# Side-chain replacements in an antibody Fv modelled against a lipoyl-binding domain-containing protein

The target was a lipoyl-binding domain-containing protein from Pseudomonadota: MSDIKAVTMPKIGLTMEEGTIAAWQVAEGDTVAPGQHIVDVEIEKSTNEVEARAAGVLRRQVAEEGEVLPVGGLMAVIAPADAGDVEIDAFIRNFKPVETA

The starting Fv, numbered sequentially along each chain, was: VH: DVQLQESGPSLVKPSQTLSLTCSVTGDSITSGYWSWIRKFPGNRLEYMGYVSVKGKTYYNPSLKSRISITRDTSKNQYYLDLNSVTTEDTATYYCANNAPYYWGQGTLVTVSA VL: DIVLTQSPATLSVTPGNSVSLSCRASQSVSYLFHWYQQKSHESPRLLIKYINIRESGIPSRFSGSGSGTDFTLSINSVETEDFGMYFCQQRVDYPITFGGGTKLEIK

In silico complex, binder last:
Amino acid sequence: MSDIKAVTMPKIGLTMEEGTIAAWQVAEGDTVAPGQHIVDVEIEKSTNEVEARAAGVLRRQVAEEGEVLPVGGLMAVIAPADAGDVEIDAFIRNFKPVETA
Amino acid sequence: DVQLQESGPSLVKPSQTLSLTCSVTGDSITSGYWSWIRKFPGNRLEYMGYVSVKGKTYYNPSLKSRISITRDTSKNQYYLDLNSVTTEDTATYYCANNAPYYWGQGTLVTVSA
Amino acid sequence: DIVLTQSPATLSVTPGNSVSLSCRASQSVSYLFHWYQQKSHESPRLLIKYINIRESGIPSRFSGSGSGTDFTLSINSVETEDFGMYFCQQRVDYPITFGGGTKLEIK
Repeated sequence: MSDIKAVTMPKIGLTMEEGTIAAWQVAEGDTVAPGQHIVDVEIEKSTNEVEARAAGVLRRQVAEEGEVLPVGGLMAVIAPADAGDVEIDAFIRNFKPVETA
Repeated sequence: DVQLQESGPSLVKPSQTLSLTCSVTGDSITSGYWSWIRKFPGNRLEYMGYVSVKGKTYYNPSLKSRISITRDTSKNQYYLDLNSVTTEDTATYYCANNAPYYWGQGTLVTVSA
Repeated sequence: DIVLTQSPATLSVTPGNSVSLSCRASQSVSYLFHWYQQKSHESPRLLIKYINIRESGIPSRFSGSGSGTDFTLSINSVETEDFGMYFCQQRVDYPITFGGGTKLEIK
């Protein structure tokens, strides 16, 4: 099993339902480290930094700047450089966020 | 609120280029996805393509050789060019943003000799 | 391409009754699945986003459900303003595709 990790839209406030991709700080193919600032999201007019929680390669930038996603929505995929594209695409296609409250 | 409005000719002859403008108010086209979608007689919807931040474009493969989507950020407008039209391109053309969340009013374009 | 098949094509209903509209995908679809409503002489509007989240301003009689390949739009106690076309959409995979639509009409 490849070590495929989701980067998801964080829940910042109790009533938050959605966030917007404000700015990507890394590109597809970049190596990322835990704690690295990889994307800014805008939530209720407040910009929030999102950091990588795993080491690896940013293999997919699933959401583009300006895109609106629900809490837990898939923004990117971090995986080893040699993880298969088919497995990554299947991960994205079948991804389900935690149900929002 | 974001508003989108299509403009352009309502009648185009076969083999010509169909050119439409989408004028956007209430948000900047420098963020988000800005799409063209068409609805054929019989209610079939087709996603045609988009232009997004930094000017990146995507075109439906069914239209790849005929379609161009461009923008003018100083006018907050984006455009559709569809080359070599046939009567099968008769449809209502919509501009739309993002998922899409907001749609324009739509403009009927008839392709007829 | 992911094909979305909506059924029935036409659904005749008396106001006050409840209905369910079906959308079936040719492949598994994740949460990037939406419903649009288009009334006569209007543009489409977003009705339900992410399978089951109502867009702002949409009455609570509308609800969405489903997963995988099978999705349902439910309208409890249909009102006369609800008549029109309903389209499902997926944006999991490109090209983005729509269903063929269900026409909801008065009986």

All structures and binding effects described here were predicted by a model, and none was measured experimentally.

## N to P at position H:98

H:N98 lay in CDR-H3 of the starting template, which had no reliable pose from which to assign contacts (H: and L: mark the heavy and light chains; unprefixed residues are the target's). Our model suggested that proline hindered recognition. The mutant also lacked a dependable pose, leaving the decline unexplained.

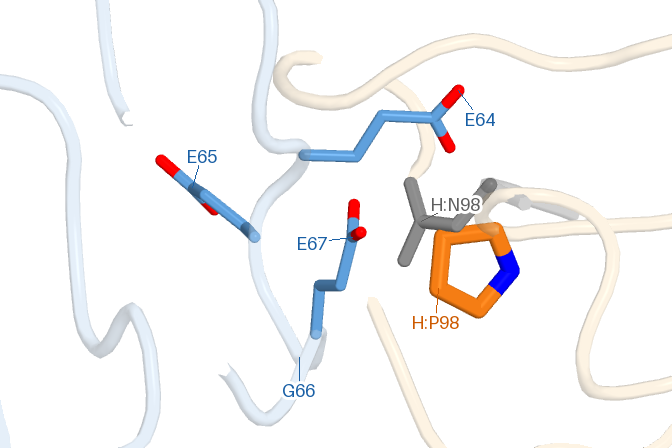
N to P at H:98 near E64–E67, with the old binder laid onto the new pose (old side chain gray, new orange, target residues blue). Only one of the repeated predictions is pictured each time, with dashes for its possible hydrogen bonds; a bond that most other predictions lack is treated as absent in the text.

## Y to K at position L:94

L:Y94, in CDR-L3, likewise had no assignable contacts. Predicted binding after its replacement with lysine improved greatly. A defined pose emerged in which L:K94 formed a salt bridge with E64, suggesting that charge pairing anchored the Fv at this acidic loop. This mutant became the template.

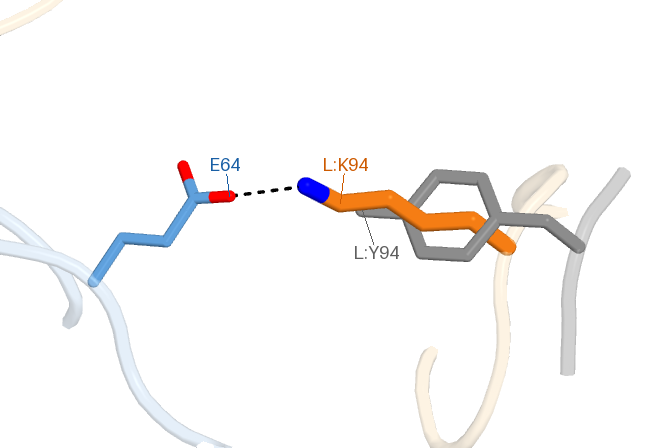
Y to K at L:94, shown with E64.

## S to A at position H:52

H:S52, in CDR-H2, grazed E65. With alanine there, modelled binding worsened sharply and the pose became uncertain. The hydroxyl may have supported the loop's shape, since so faint a contact hardly explained the loss.

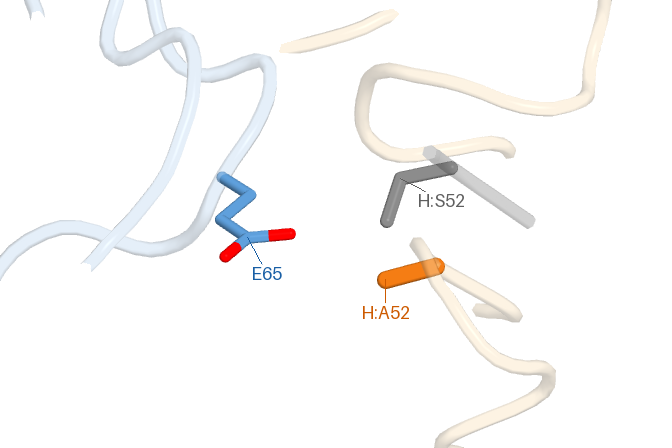
S to A at H:52, shown with E65.

## K to Y at position H:56

H:K56, also in CDR-H2, made marginal contact with E64. The prediction for tyrosine indicated much poorer binding. No reliable pose remained, probably because a positive charge had been removed from beside E64 and E65.

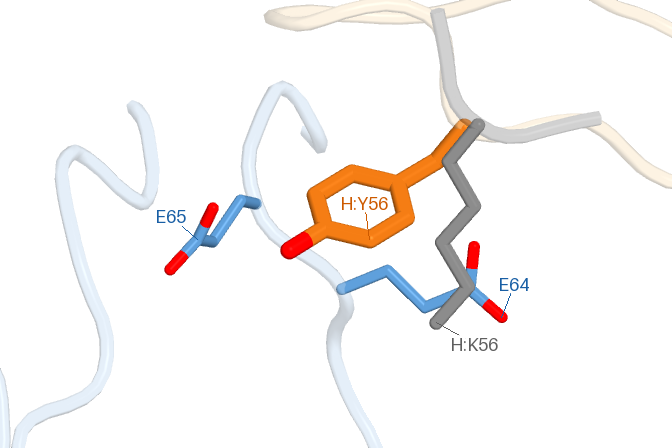
K to Y at H:56 near E64 and E65, with the mutant laid onto the template's pose.

## Y to L at position L:31

L:Y31, in CDR-L1, packed against P70, G73, F95 and P97 and hydrogen-bonded to the L74 backbone. The computed consequence of leucine was greatly weakened binding. The pose was no longer well defined; leucine presumably could supply neither the ring's broad surface nor its hydroxyl.

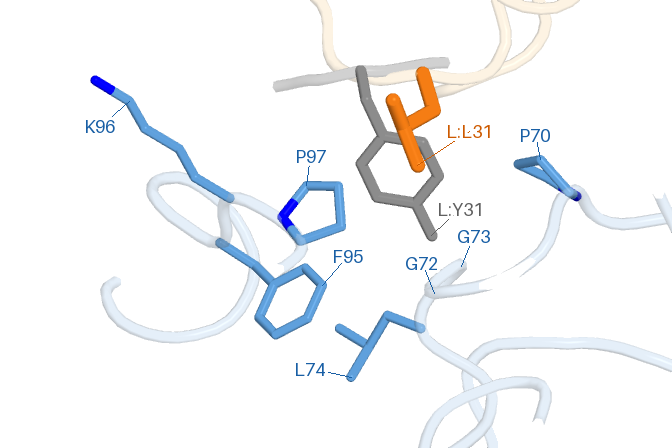
Y to L at L:31, shown with P70, G73, L74, F95 and P97.

## Y to T at position H:101

H:Y101, in CDR-H3, hydrogen-bonded to E18. Our model suggested that threonine impaired recognition. It made no stable target contact, the pose shifted, and L:S30 lost its main-chain hydrogen bond with R93. Threonine's hydroxyl was probably held too close to the backbone to reach E18.

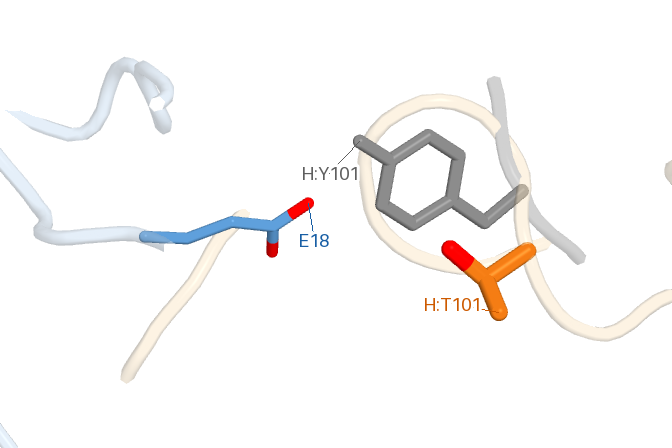
Y to T at H:101, shown with E18.

## Y to R at position L:31

Arginine was next placed at L:31, where tyrosine lay among P70, G73, F95 and P97 and bonded to the L74 backbone. Predicted binding deteriorated severely, and no credible pose was found. Together with leucine, this implied that neither hydrophobicity nor a long hydrogen-bond donor could stand in for the phenolic ring.

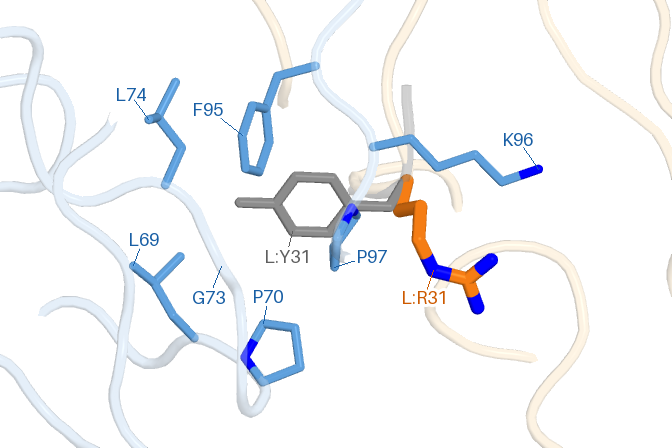
Y to R at L:31 near P70, G73, L74, F95 and P97, with the mutant laid onto the template's pose.

## K to Y at position L:49

The framework residue L:K49 only brushed E18. With tyrosine in its place, modelled binding worsened markedly. The pose became unreliable, perhaps through lost electrostatic attraction to E18, which can act without close contact.

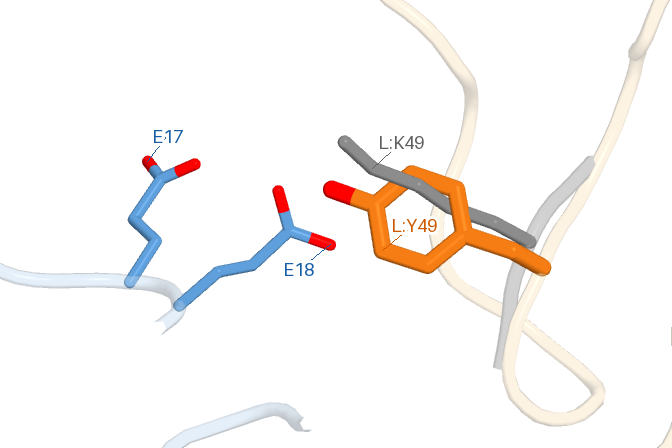
K to Y at L:49 near E17 and E18, with the mutant laid onto the template's pose.

## V to L at position L:92

L:V92, in CDR-L3, lightly touched the helical residues I92 and R93. The prediction for leucine indicated better binding. L:L92 packed against R93, its extra length apparently closing a gap. Elsewhere, H:N98 and H:Y101 gained packing against V68, while L:S28 lost a hydrogen bond to N94 and gained one from its backbone to R93. The replacement was carried into the template.

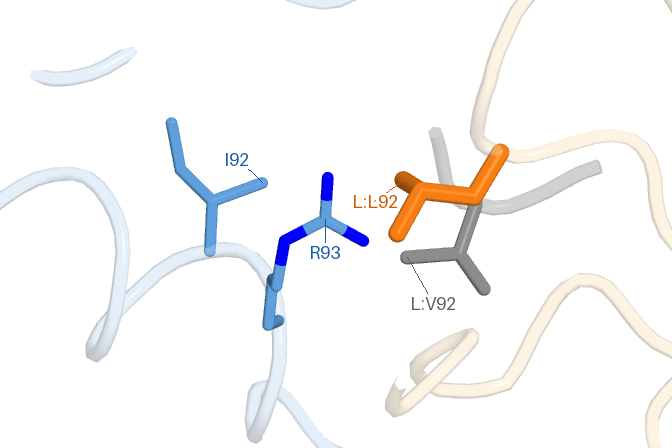
V to L at L:92, shown with I92 and R93.

## V to P at position H:53

H:V53, in CDR-H2, rested against E65 and G66. The computed consequence of proline was weakened binding. It touched the same residues, so the contacts did not explain the decline; backbone strain was one possibility.

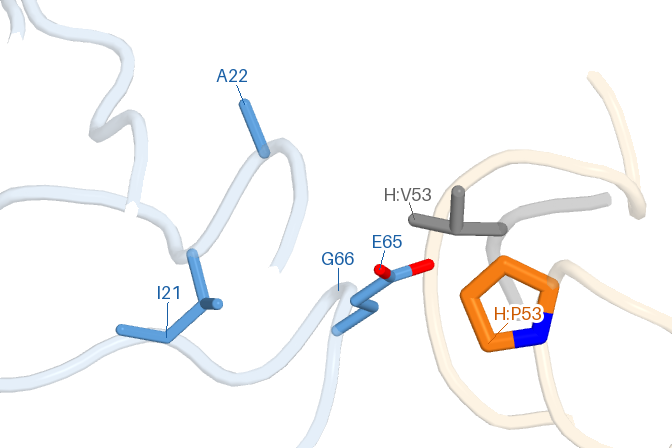
V to P at H:53, shown with I21, A22, E65 and G66.

## N to Y at position H:98

H:N98 now packed against V68. Our model suggested that tyrosine strongly hindered recognition. It found no steady contact, H:Y101 lost its hydrogen bond and packing with E18, and L:Y50 lost its hydrogen bond to that residue. The ring was probably too bulky and disturbed its neighbours.

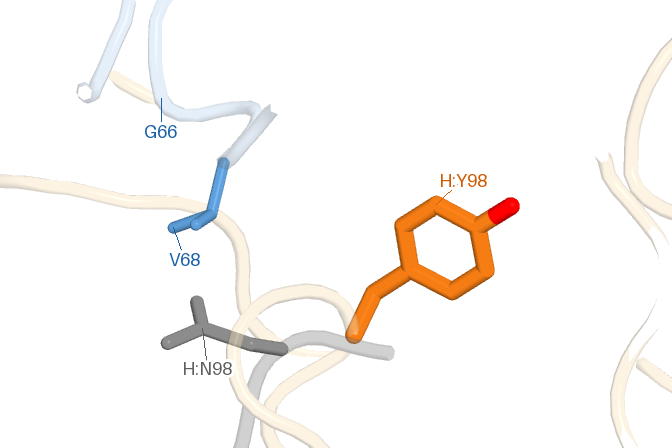
N to Y at H:98, shown with G66 and V68.

## K to R at position H:56

In this template, H:K56 formed a salt bridge with E64. Predicted binding after replacement with arginine remained comparable. H:R56 paired with E65 instead, which, given the tyrosine result, suggested that positive charge mattered more than the particular partner. Lysine was retained.

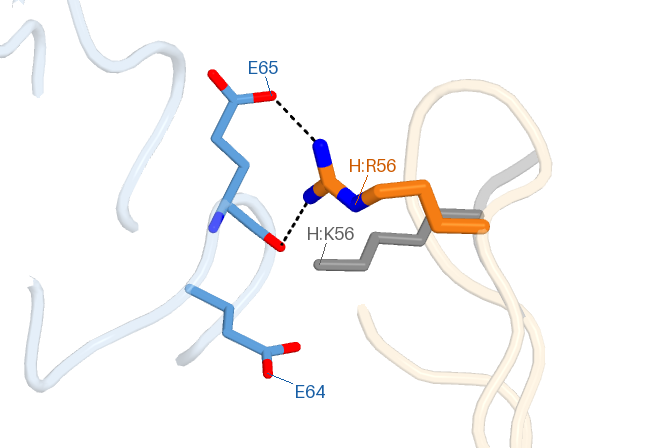
K to R at H:56, shown with E64 and E65.

## N to P at position H:98

Proline was examined again at H:98, where asparagine lay against V68. Modelled binding improved. H:P98 kept that packing, although H:Y101 lost its own against V68. The compact ring may have steadied CDR-H3, a benefit apparently dependent on the light-chain replacements, since proline had been unfavorable in the starting Fv. This mutant became the template.

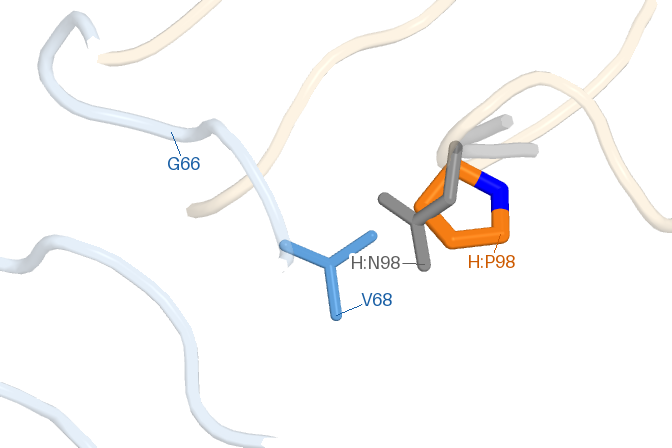
N to P at H:98, shown with G66 and V68.

## Y to L at position H:33

H:Y33, in CDR-H1, hydrogen-bonded to E64 and packed against G66 and E67. The prediction for leucine indicated essentially unchanged binding. Packing against G66 and E67 persisted, while the hydrogen bond and the packing of H:V53 against E65 disappeared. Covering the strand thus seemed sufficient here. The template kept tyrosine.

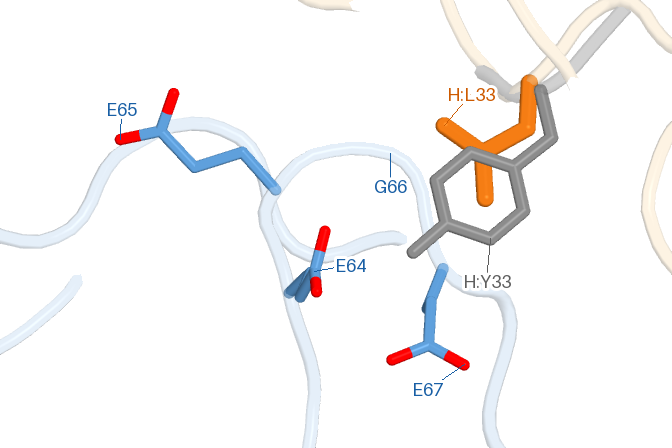
Y to L at H:33, shown with E64–E67.

## S to K at position L:30

L:S30, in CDR-L1, hydrogen-bonded to the backbones of I92 and F95, packed against R93 and shared a main-chain hydrogen bond with it. The computed consequence of lysine was greatly weakened binding. No dependable pose survived, probably because a long side chain could not fit so near the target's backbone.

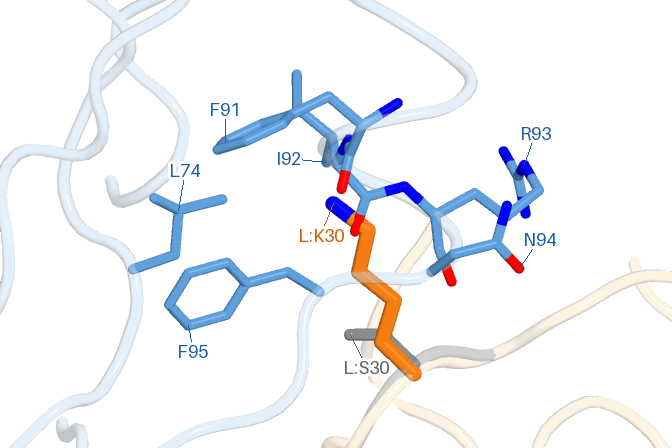
S to K at L:30 near I92, R93 and F95, with the mutant laid onto the template's pose.

## Y to N at position H:101

H:Y101 still donated a hydrogen bond to E18. Our model suggested that asparagine hindered recognition. It made no lasting contact, and L:Y50 no longer packed against E18. Like threonine, asparagine was polar but apparently too short.

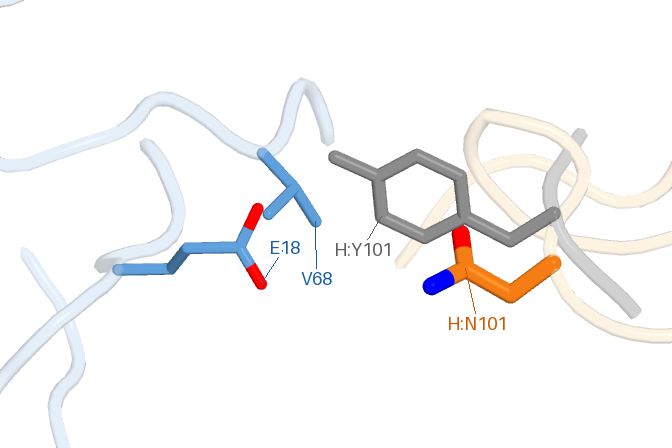
Y to N at H:101, shown with E18 and V68.

## Y to G at position L:50

L:Y50, in CDR-L2, hydrogen-bonded to E18 and packed against E18 and P70. Predicted binding after replacement with glycine deteriorated drastically. The pose became indeterminate, plausibly because the side chain bridging these residues was gone and the loop was more flexible.

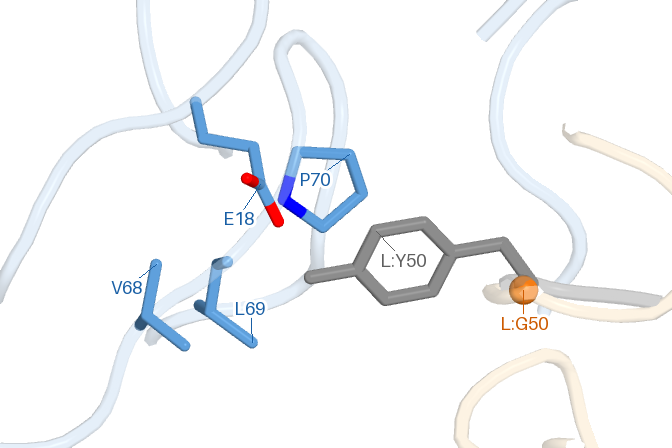
Y to G at L:50 near E18 and P70, with the mutant laid onto the template's pose.

## V to D at position L:29

L:V29, in CDR-L1, scarcely touched R93. With aspartate, modelled binding worsened greatly. L:D29 merely grazed R93 and K96, forming no salt bridge. Although L:L32 gained packing against L69, L:S28 lost its hydrogen bonds with R93, and L:S30 its main-chain bond to that residue. Valine had probably supported the loop from within, a role unsuited to a charged group.

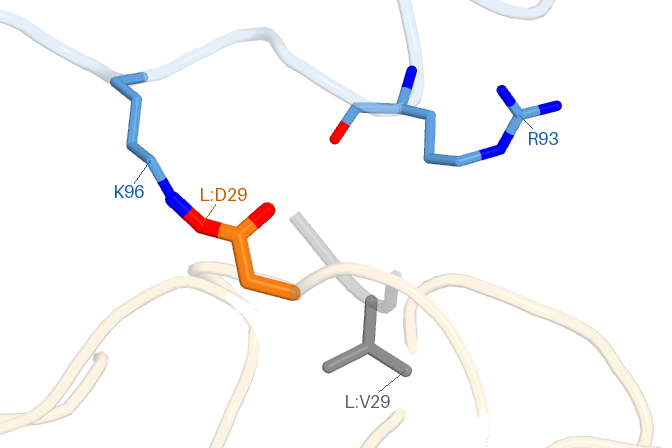
V to D at L:29, shown with R93 and K96.

## The final design and the target's preferences

The best design combined Y to K at position L:94, V to L at position L:92 and N to P at position H:98. It had a confident modelled interface and far better predicted binding than the starting Fv.

Its sequence was: VH: DVQLQESGPSLVKPSQTLSLTCSVTGDSITSGYWSWIRKFPGNRLEYMGYVSVKGKTYYNPSLKSRISITRDTSKNQYYLDLNSVTTEDTATYYCANPAPYYWGQGTLVTVSA VL: DIVLTQSPATLSVTPGNSVSLSCRASQSVSYLFHWYQQKSHESPRLLIKYINIRESGIPSRFSGSGSGTDFTLSINSVETEDFGMYFCQQRLDKPITFGGGTKLEIK

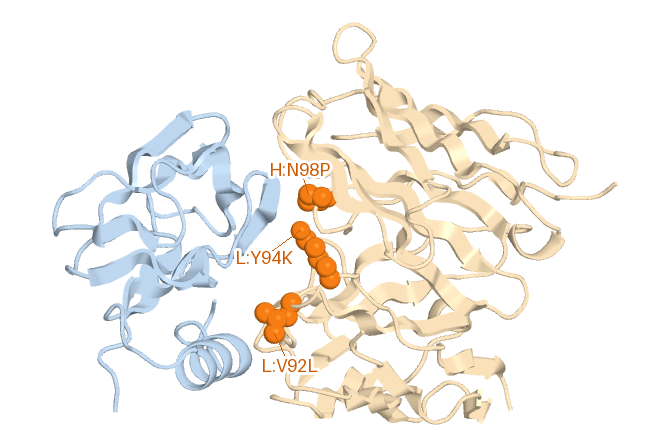
The final complex, with the target pale blue, the binder pale orange and the side chains differing from the start as orange spheres.

The predictions favored positive charge facing the target's glutamates. L:K94 and H:K56 paired with E64, and arginine was tolerated at H:56. L:K49 paired with E18, which also engaged the long hydrogen-bond donors H:Y101 and L:Y50. Further salt bridges joined H:K54 to E65, L:R91 to E67, H:D27 to K45 and L:D93 to R93, although these binder positions were never varied.

Packing was best served by tyrosine at L:31 among P70, G73, F95 and P97, leucine at L:92 against R93 and, with the light-chain replacements present, proline at H:98 against V68. H:33 accepted tyrosine or leucine. The backbone from I92 to F95 favored a small hydrogen-bonding serine at L:30, with valine beside it at L:29.

The predictions argued against removing positive charge at H:56 or L:49, shortening the tyrosines around E18, replacing the ring at L:31, adding bulk at H:98 or L:30, and placing aspartate at L:29. They also disfavored alanine at H:52 and proline at H:53, where the visible contacts gave little warning.